A phenylalanine on a loop is the only aromatic residue at this site on the target, a quercetin 2,3-dioxygenase C-terminal cupin domain-containing protein from Sphingobacteriaceae. The binder is a 72-residue minibinder. All structures and outcomes here come from calculation, and none has been measured in an experiment.

Target sequence: MEEKHNNATRQRPDGARPLDAGIIPINIPKYIDQIKQEEAYGKNGKNAITVFKSEQVTITLIALKEGETIRPGSEEGEAIMSLQLIDGSLSFESMGNSIELKKGELLTLHQLLSFKAKAINDCICLLTMVK

Starting binder sequence: VSEEEELEEELEKYYKFMKELQKIFKEAEKKGRRVSKKKRKRLKNEFLNFVEEEAPSVDLDDAYFQFKFFLQ

Modelled complex:
């Protein structure tokens, strides 16, 4: 079966200057507008869009309204991840530790451990997962 | 039926399925338990198959992300 959905953002490397085939520009501000306009954000208070995917790396944009949470339920392989706050603030809790991430700050997590992150106010995050 | 109405119907089915999954995970949490790894895998496969068959406008990577991080 064709993986049409996984190639949508990768189909845009020709949209800019063809300087290098290995260069894929990703318009994060455009995706921020899109993720906030989609009905899921208004109705459910959270939304996510995968903006890049390869065999080793996935980059996902996440929007959370104040009080909304994310947390992994199970480990589906081993991954390193980074979570960057583009806007707003997020409380991150793992292994009895609690960290507040503010706009512009980034954390990394070496293994996919049990964690819970909660939006302190409306926030936009960029999650990168590396296998 | 317009393209916009078809998308709206697909998304409604998608989020209804997600709410049912969320209910399962919340019920387990109320009992102080986690859904088993085997059951999580079965629910994941059922959800992703549903997306492919009934809500194809939803990107599978987005659906997998939401299953993994939003529902639990």
């Amino acid at each position: 079966m064709e993986e049409k959905h996984n190639n949508a953002t990768r189909q845009r490397p020709d949209g800019a200057r063809p300087l290098d085939a290995g260069i894929i520009p990703i318009n994060i501000p455009k995706y921020i507008d899109q993720i906030k306009q989609e009905e899921a954000y208004g109705k459910n208070g959270k939304n996510a869009i995968t903006v890049f995917k390869s065999e080793q790396v996935t980059i996902t944009l996440i929007a959370l309204k104040e009080g909304e949470t994310i947390r992994p339920g199970s480990e589906e392989g081993e991954a390193i991840m980074s979570l960057q706050l583009i806007d707003g603030s997020l409380s991150f809790e793992s292994m009895g530790n609690s960290i507040e991430l503010k706009k512009g700050e980034l954390l990394t997590l070496h293994q996919l451990l049990s964690f819970k992150a909660k939006a302190i106010n409306d926030c936009i995050c960029l999650l990168t997962m590396v296998k | 039926v317009s393209e916009e109405e078809e998308l709206e119907e697909e998304l409604e089915k998608y989020y209804k399925f997600m709410k049912e999954l969320q209910k399962i995970f919340k019920e387990a949490e109320k009992k102080g338990r986690r859904v088993s790894k085997k059951k999580r895998k079965r629910l994941k496969n059922e959800f992703l198959n549903f997306v492919e068959e009934e809500a194809p406008s939803v990107d599978l990577d987005d659906a997998y992300f939401q299953f993994k991080f939003f529902l639990q």

Changes always refer to the binder. Each candidate is made from the baseline, the best design so far, and compared with it.

## Candidate 1

Problem: How does the binder fare with Y15W + F70W, in its first and third helices?

Solution: The pair is computed to be unfavorable, so the baseline stays. Binder Y15 rests on target A40, and binder F70 lies against target K46, N47, A48, I62 and I70. With both tryptophans, the model cannot place the binder reliably. The larger rings may not fit, though either could be responsible.

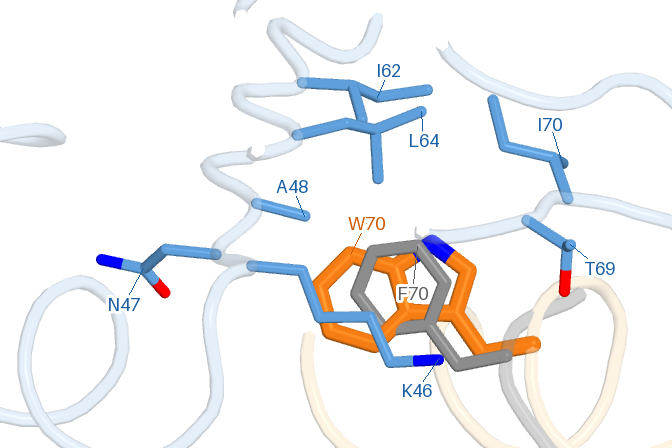
F70W near target K46, A48, I62 and I70, with the old side chain gray, the new one orange and target residues blue. The close-ups each come from a single predicted structure, whose polar contacts are dashed; the text counts only contacts that most of the models share.

## Candidate 2

Problem: What follows from Y15F in the first helix + D59E in a loop?

Solution: These changes are expected to enhance affinity, and both enter the baseline. Where the tyrosine packed on target A40, F15 also covers E39, K43 and N44. Binder D59 only grazed target N6, whereas the longer E59 hydrogen-bonds to it and forms salt bridges with target R12 and R17. Elsewhere, binder L7, E10 and L11 gain contacts. Better packing and charge pairing could both contribute.

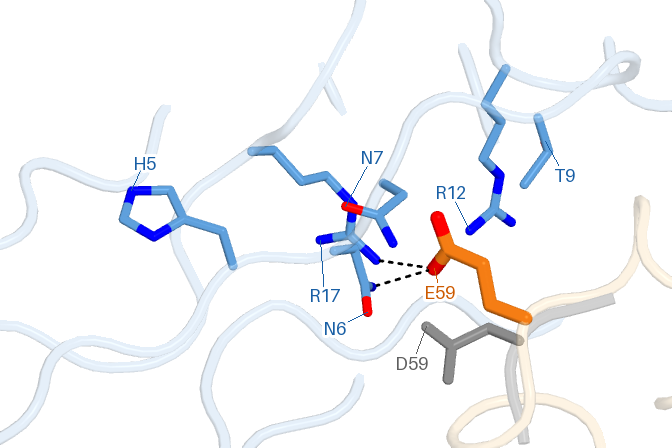
D59E near target N6, R12 and R17.

## Candidate 3

Problem: What is the effect of L7A in the first helix + D61Q in the third?

Solution: By the model, this candidate is far less likely to bind, and it is dropped. Binder L7 packs against target R10 and Q11, while binder D61 touches target T50 and forms a salt bridge with K53. The candidate has no dependable pose. Alanine removes packing surface and glutamine removes a charge, and either loss might matter.

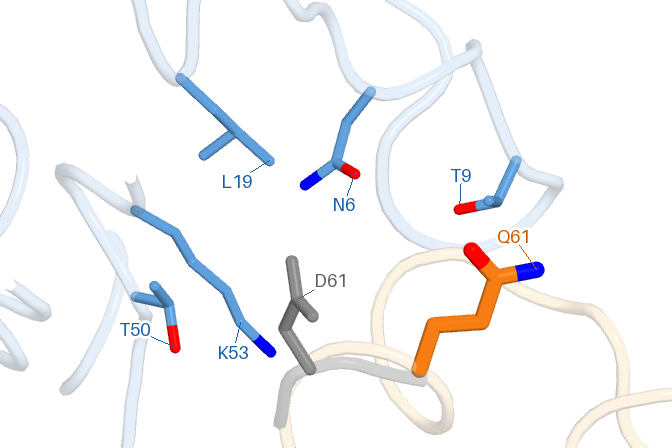
D61Q, laid onto the baseline pose, near target T50 and K53.

## Candidate 4

Problem: How does L7Y + E29Q, both in the first helix, compare with the baseline?

Solution: It is expected to reduce affinity and is not kept. Y7 meets target R10 and Q11 as the leucine did. The salt bridge from binder E29 to target R71 becomes a hydrogen bond from Q29, and binder E10 loses its bridge to target R10. Weaker charge pairing is a plausible cause.

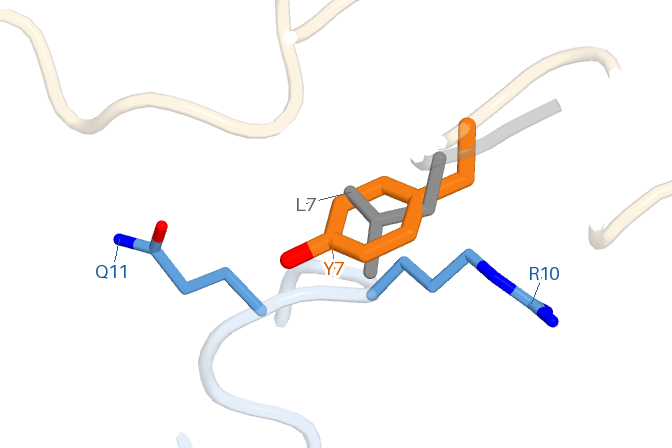
L7Y beside target R10 and Q11.

## Candidate 5

Problem: What happens with E10W in the first helix + F70Y in the third?

Solution: The combination is computed to be strongly unfavorable, leaving the baseline as it was. No binding arrangement is predicted with confidence. Tryptophan cannot reproduce the salt bridge from binder E10 to target R10, and tyrosine adds a hydroxyl to a ring that sits against nonpolar target A48, I62 and I70. Their effects cannot be separated.

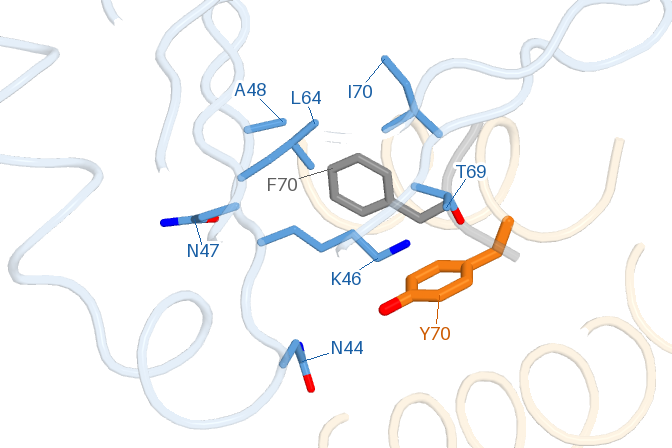
F70Y near target K46, N47, A48 and I70.

## Candidate 6

Problem: Does P56I in a loop + F65M in the third helix alter the prediction?

Solution: The pair is computed to be roughly neutral and is not adopted. Either residue at binder position 56 just brushes target T9. Binder F65 packs on target A48, T60 and I62, while M65 keeps T60 and reaches M129. Binder F15 also loses target N44. A flexible nonpolar chain seems able to stand in for the ring.

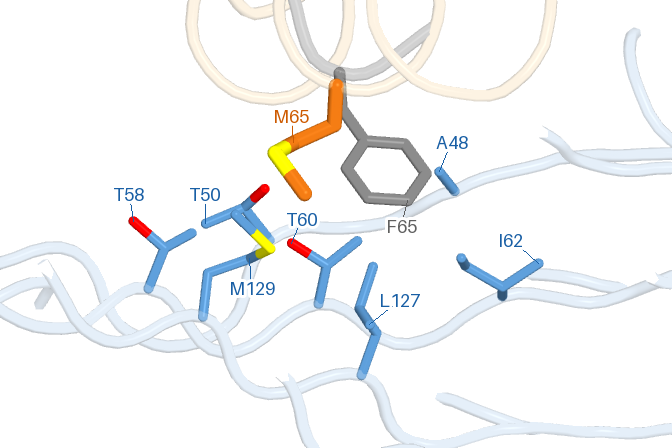
F65M among target A48, T60, I62 and M129.

## Candidate 7

Problem: What comes of E6L in the first helix + R34K in a loop?

Solution: This candidate is more likely to bind, by the model, and becomes the baseline. Binder position 6 trades a salt bridge with target R10 for packing against it. Position 34 gives up a bridge to target E75 and only skims S74, and binder F15 loses target N44. Leucine may suit the arginine's hydrocarbon stem, but these contacts do not readily explain the gain.

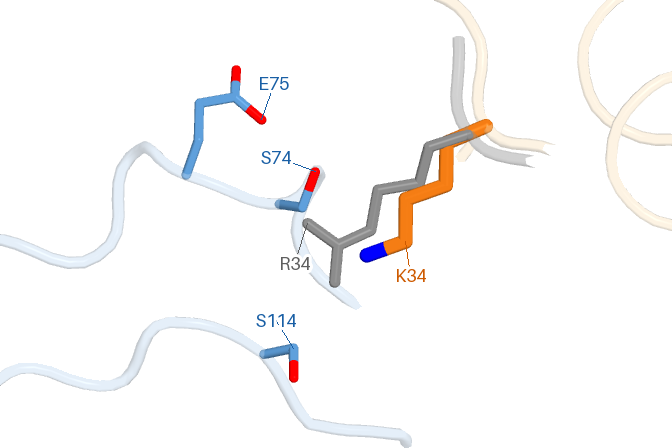
R34K near target S74 and E75.

## Candidate 8

Problem: What does Q72H do at the binder's C-terminus?

Solution: It is computed to be favorable and is carried forward. The glutamine made a backbone hydrogen bond to target R71 and packed on G73. The histidine packs on both. As the only change, it earns the credit, perhaps because a flat ring lies well against this target loop.

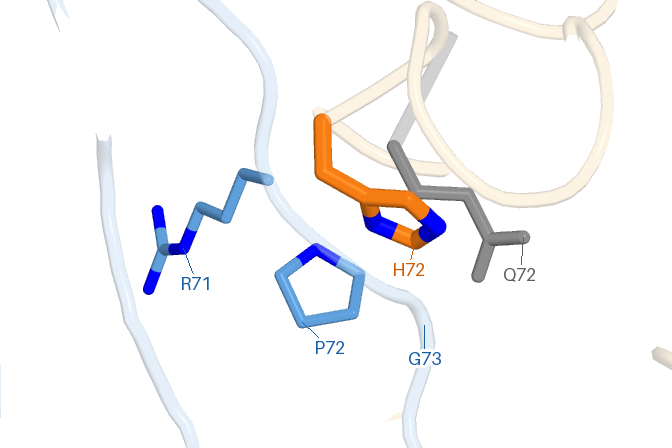
Q72H beside target R71, P72 and G73.

## Candidate 9

Problem: How does L11M in the first helix fare?

Solution: Predicted affinity is about the same, so leucine stays. Binder L11 packs on target E39, whereas M11 only lightly meets E39 and Q11. Binder S57 gains a hydrogen bond to the backbone of target Q11, and binder D61 packs on target K53. These shifts may offset each other.

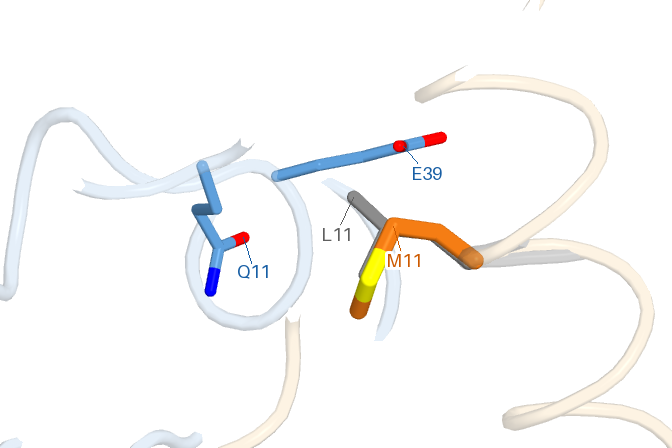
L11M near target Q11 and E39.

## Candidate 10

Problem: What results from E3Y + S57A + F69N, in the first helix, a loop and the third helix?

Solution: The set is expected to reduce affinity sharply and is discarded. In the baseline, binder E3 pairs with target R10, S57 hydrogen-bonds to target T9 and R10, and F69 packs on target P72, F115 and M129. The candidate's placement is uncertain. It loses a charge, a hydroxyl and an aromatic ring at once, so no single cause stands out.

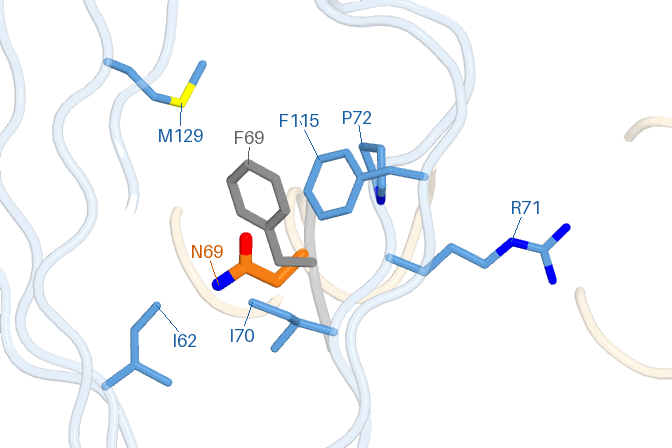
F69N, laid onto the baseline pose, near target P72, F115 and M129.

## Candidate 11

Problem: What is the effect of the loop change K34G?

Solution: The binder is about as likely to bind, by the model, and K34 remains. The lysine hardly reaches target S74, and glycine makes no lasting contact. This side chain appears to contribute little.

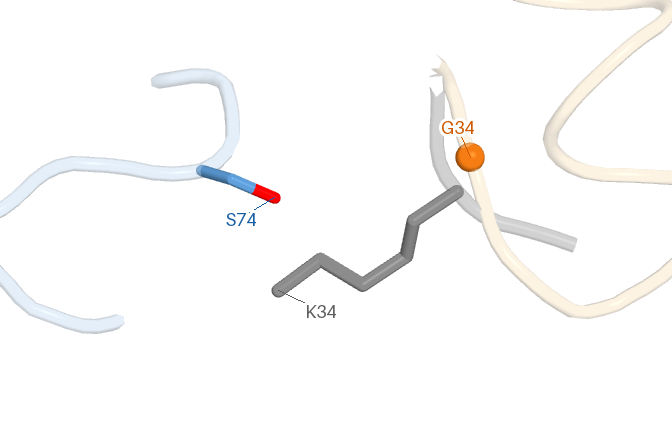
K34G near target S74.

## Candidate 12

Problem: How does L6A in the first helix + F70Y in the third compare?

Solution: It is computed to be highly unfavorable, and the baseline holds. Binder A6 still touches target R10. Y70 keeps target K46, A48 and I70 and hydrogen-bonds to the N47 backbone, but loses the packing on I62. Binder S57 loses its bond to target R10, while binder K37 gains target E75. The hydroxyl may displace the ring, although the smaller alanine could share the blame.

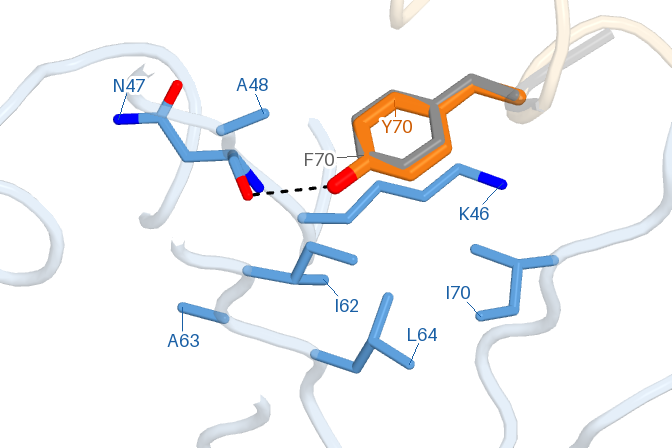
F70Y among target K46, N47, A48, I62 and I70.

## Candidate 13

Problem: What follows from R40E in the second helix + Y64E in the third?

Solution: Together they are expected to enhance affinity, and both are kept. Binder R40 packed on target G73 and formed a salt bridge with E75. E40 keeps G73 and hydrogen-bonds to the backbone and side chain of target S74. Binder Y64 had no stable contact, but E64 pairs with target K53. These polar links may outweigh both the lost bridge and a new like-charge approach between binder E8 and target E39.

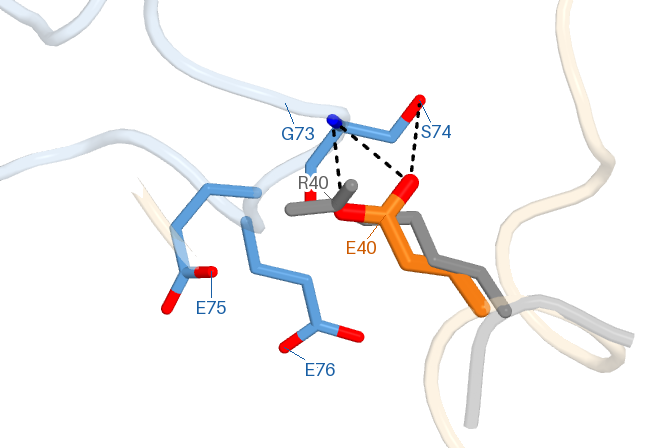
R40E beside target G73, S74 and E75.

## Candidate 14

Problem: What happens with K34Q in a loop + F69T in the third helix?

Solution: The model finds this candidate much less likely to bind, so it is set aside. Neither residue at binder position 34 engages the target. T69 keeps the backbone hydrogen bond to target R71 but loses the ring's packing on P72, F115 and M129. Binder F15 and E40 also lose contacts. Since position 34 tolerated glycine, the missing ring is the likelier cause.

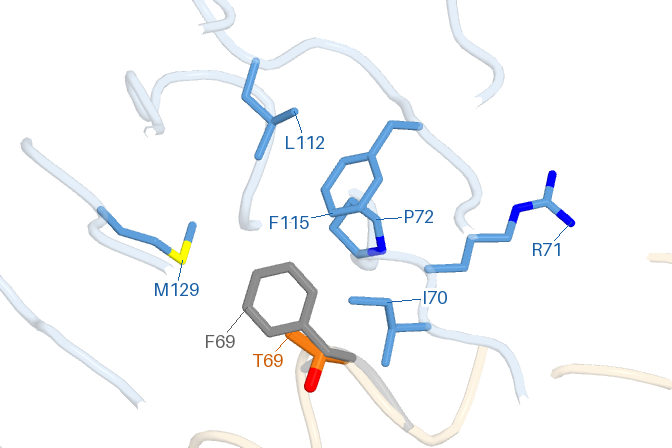
F69T near target R71, P72, F115 and M129.

## Candidate 15

Problem: Does K39R in the second helix alter the prediction?

Solution: The change is computed to be about neutral and is not retained. Neither side chain holds a contact with the target. Binder E8 no longer sits close to target E39, with no evident benefit.

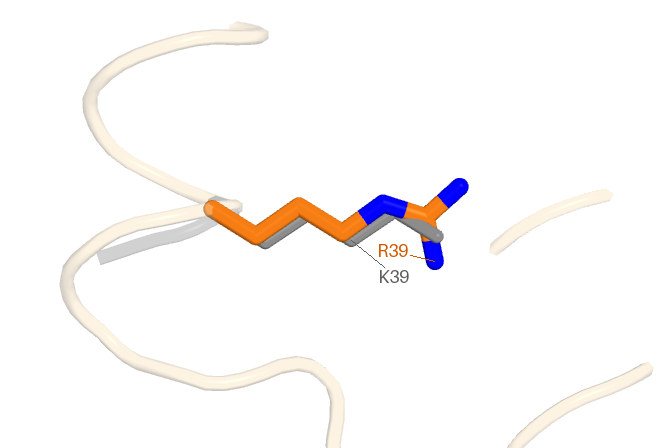
K39R, with no target residue near enough to draw.

## Candidate 16

Problem: What comes of E8I + E10R in the first helix?

Solution: They are expected to reduce affinity greatly, and the baseline stands. Binder I8 removes a like charge near target E39, which it scarcely touches. Reversing the charge at binder position 10 abolishes the salt bridge with target R10. That loss probably dominates, despite a new bridge from binder E12 to target K43.

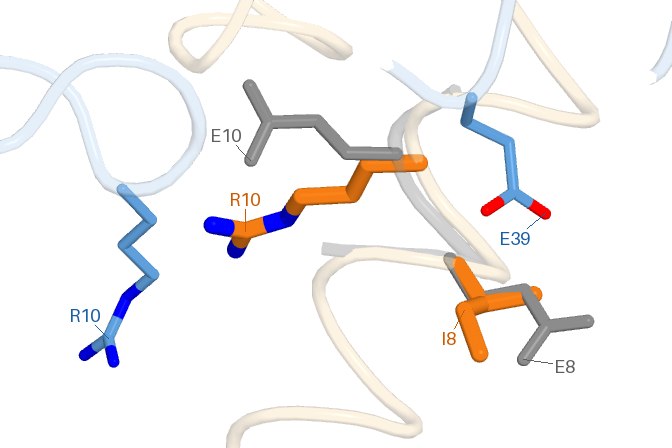
E8I + E10R near target E39 and R10.

## Candidate 17

Problem: How does the binder fare with V1Q + S2T at the N-terminus + Q66I in the third helix?

Solution: The trio is computed to be favorable and joins the baseline. Binder positions 1 and 2 make no persistent target contact before or after. Binder Q66 brushed target N47 and A48, and I66 brushes only A48. The contacts leave the improvement unexplained.

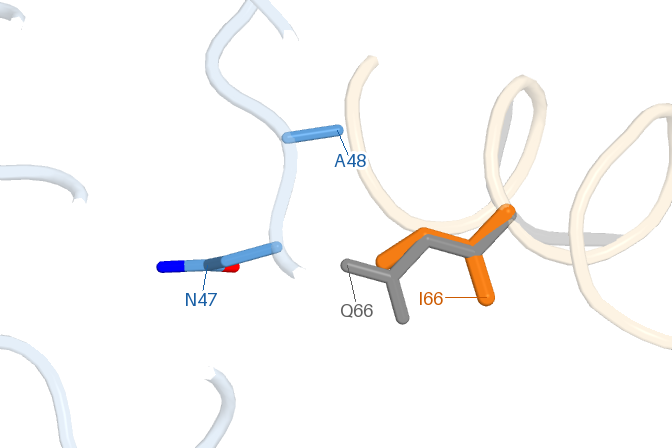
Q66I near target N47 and A48.

## Candidate 18

Problem: What does D61E do in the third helix?

Solution: Expected affinity is essentially unchanged, so aspartate stays. Binder E61 still packs on target T50 and K53, but its salt bridge moves from K53 to R17. It also reaches target L19 and hydrogen-bonds to N6 and T50, while binder E59 loses its packing on N6. Either acid seems to find a positive partner here.

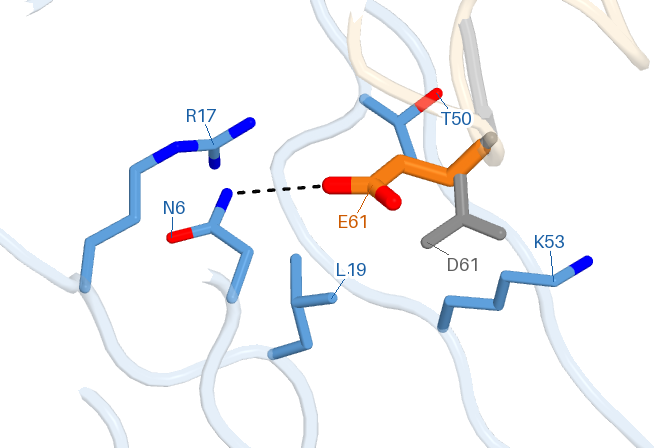
D61E among target N6, R17, L19, T50 and K53.

## What the target wants

The best design overall is candidate 17, which has a confidently modelled interface and is predicted to be far more likely to bind than the start. It carries V1Q + S2T + E6L + Y15F + R34K + R40E + D59E + Y64E + Q66I + Q72H.

Final binder sequence: QTEEELLEEELEKYFKFMKELQKIFKEAEKKGRKVSKKKEKRLKNEFLNFVEEEAPSVELDDAEFIFKFFLH

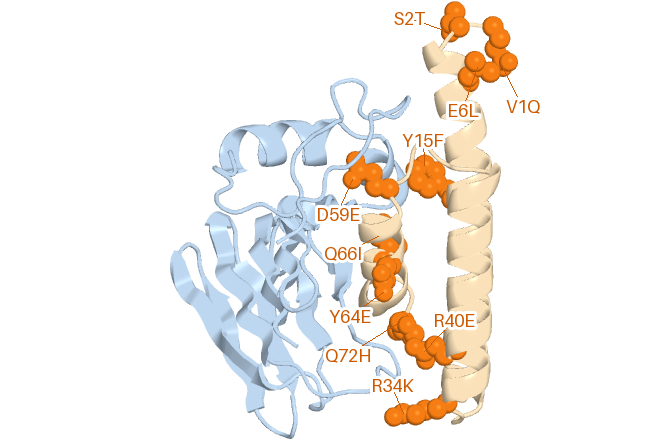
The final complex, with the target pale blue, the binder pale orange and side chains that differ from the start as orange spheres.

The predictions favor a nonpolar core on the binder's third helix: F69 against target P72, M81, F115 and M129, and F70 against target A48, I62 and I70. Binder position 65 appears to accept phenylalanine or methionine. Nearby, histidine is favored at binder position 72. On the first helix, the preferred design sets L6 and L7 against target R10, and F15 against the target helix around A40.

Around this core, the predictions favor acids facing the target's positive charges: binder E3 and E10 at target R10, E59 at R12 and R17, D61 and E64 at K53, and E29 at R71. Binder D62, S57 and E40 supply hydrogen bonds to target T50, R10 and S74, respectively. Binder positions 11, 34 and 39 tolerate the single changes tried.

The predictions argue against small polar residues at binder position 69, tyrosine or tryptophan at 70, and removing the negative charge at 10. Each was tested only alongside other changes, so these warnings remain inferences.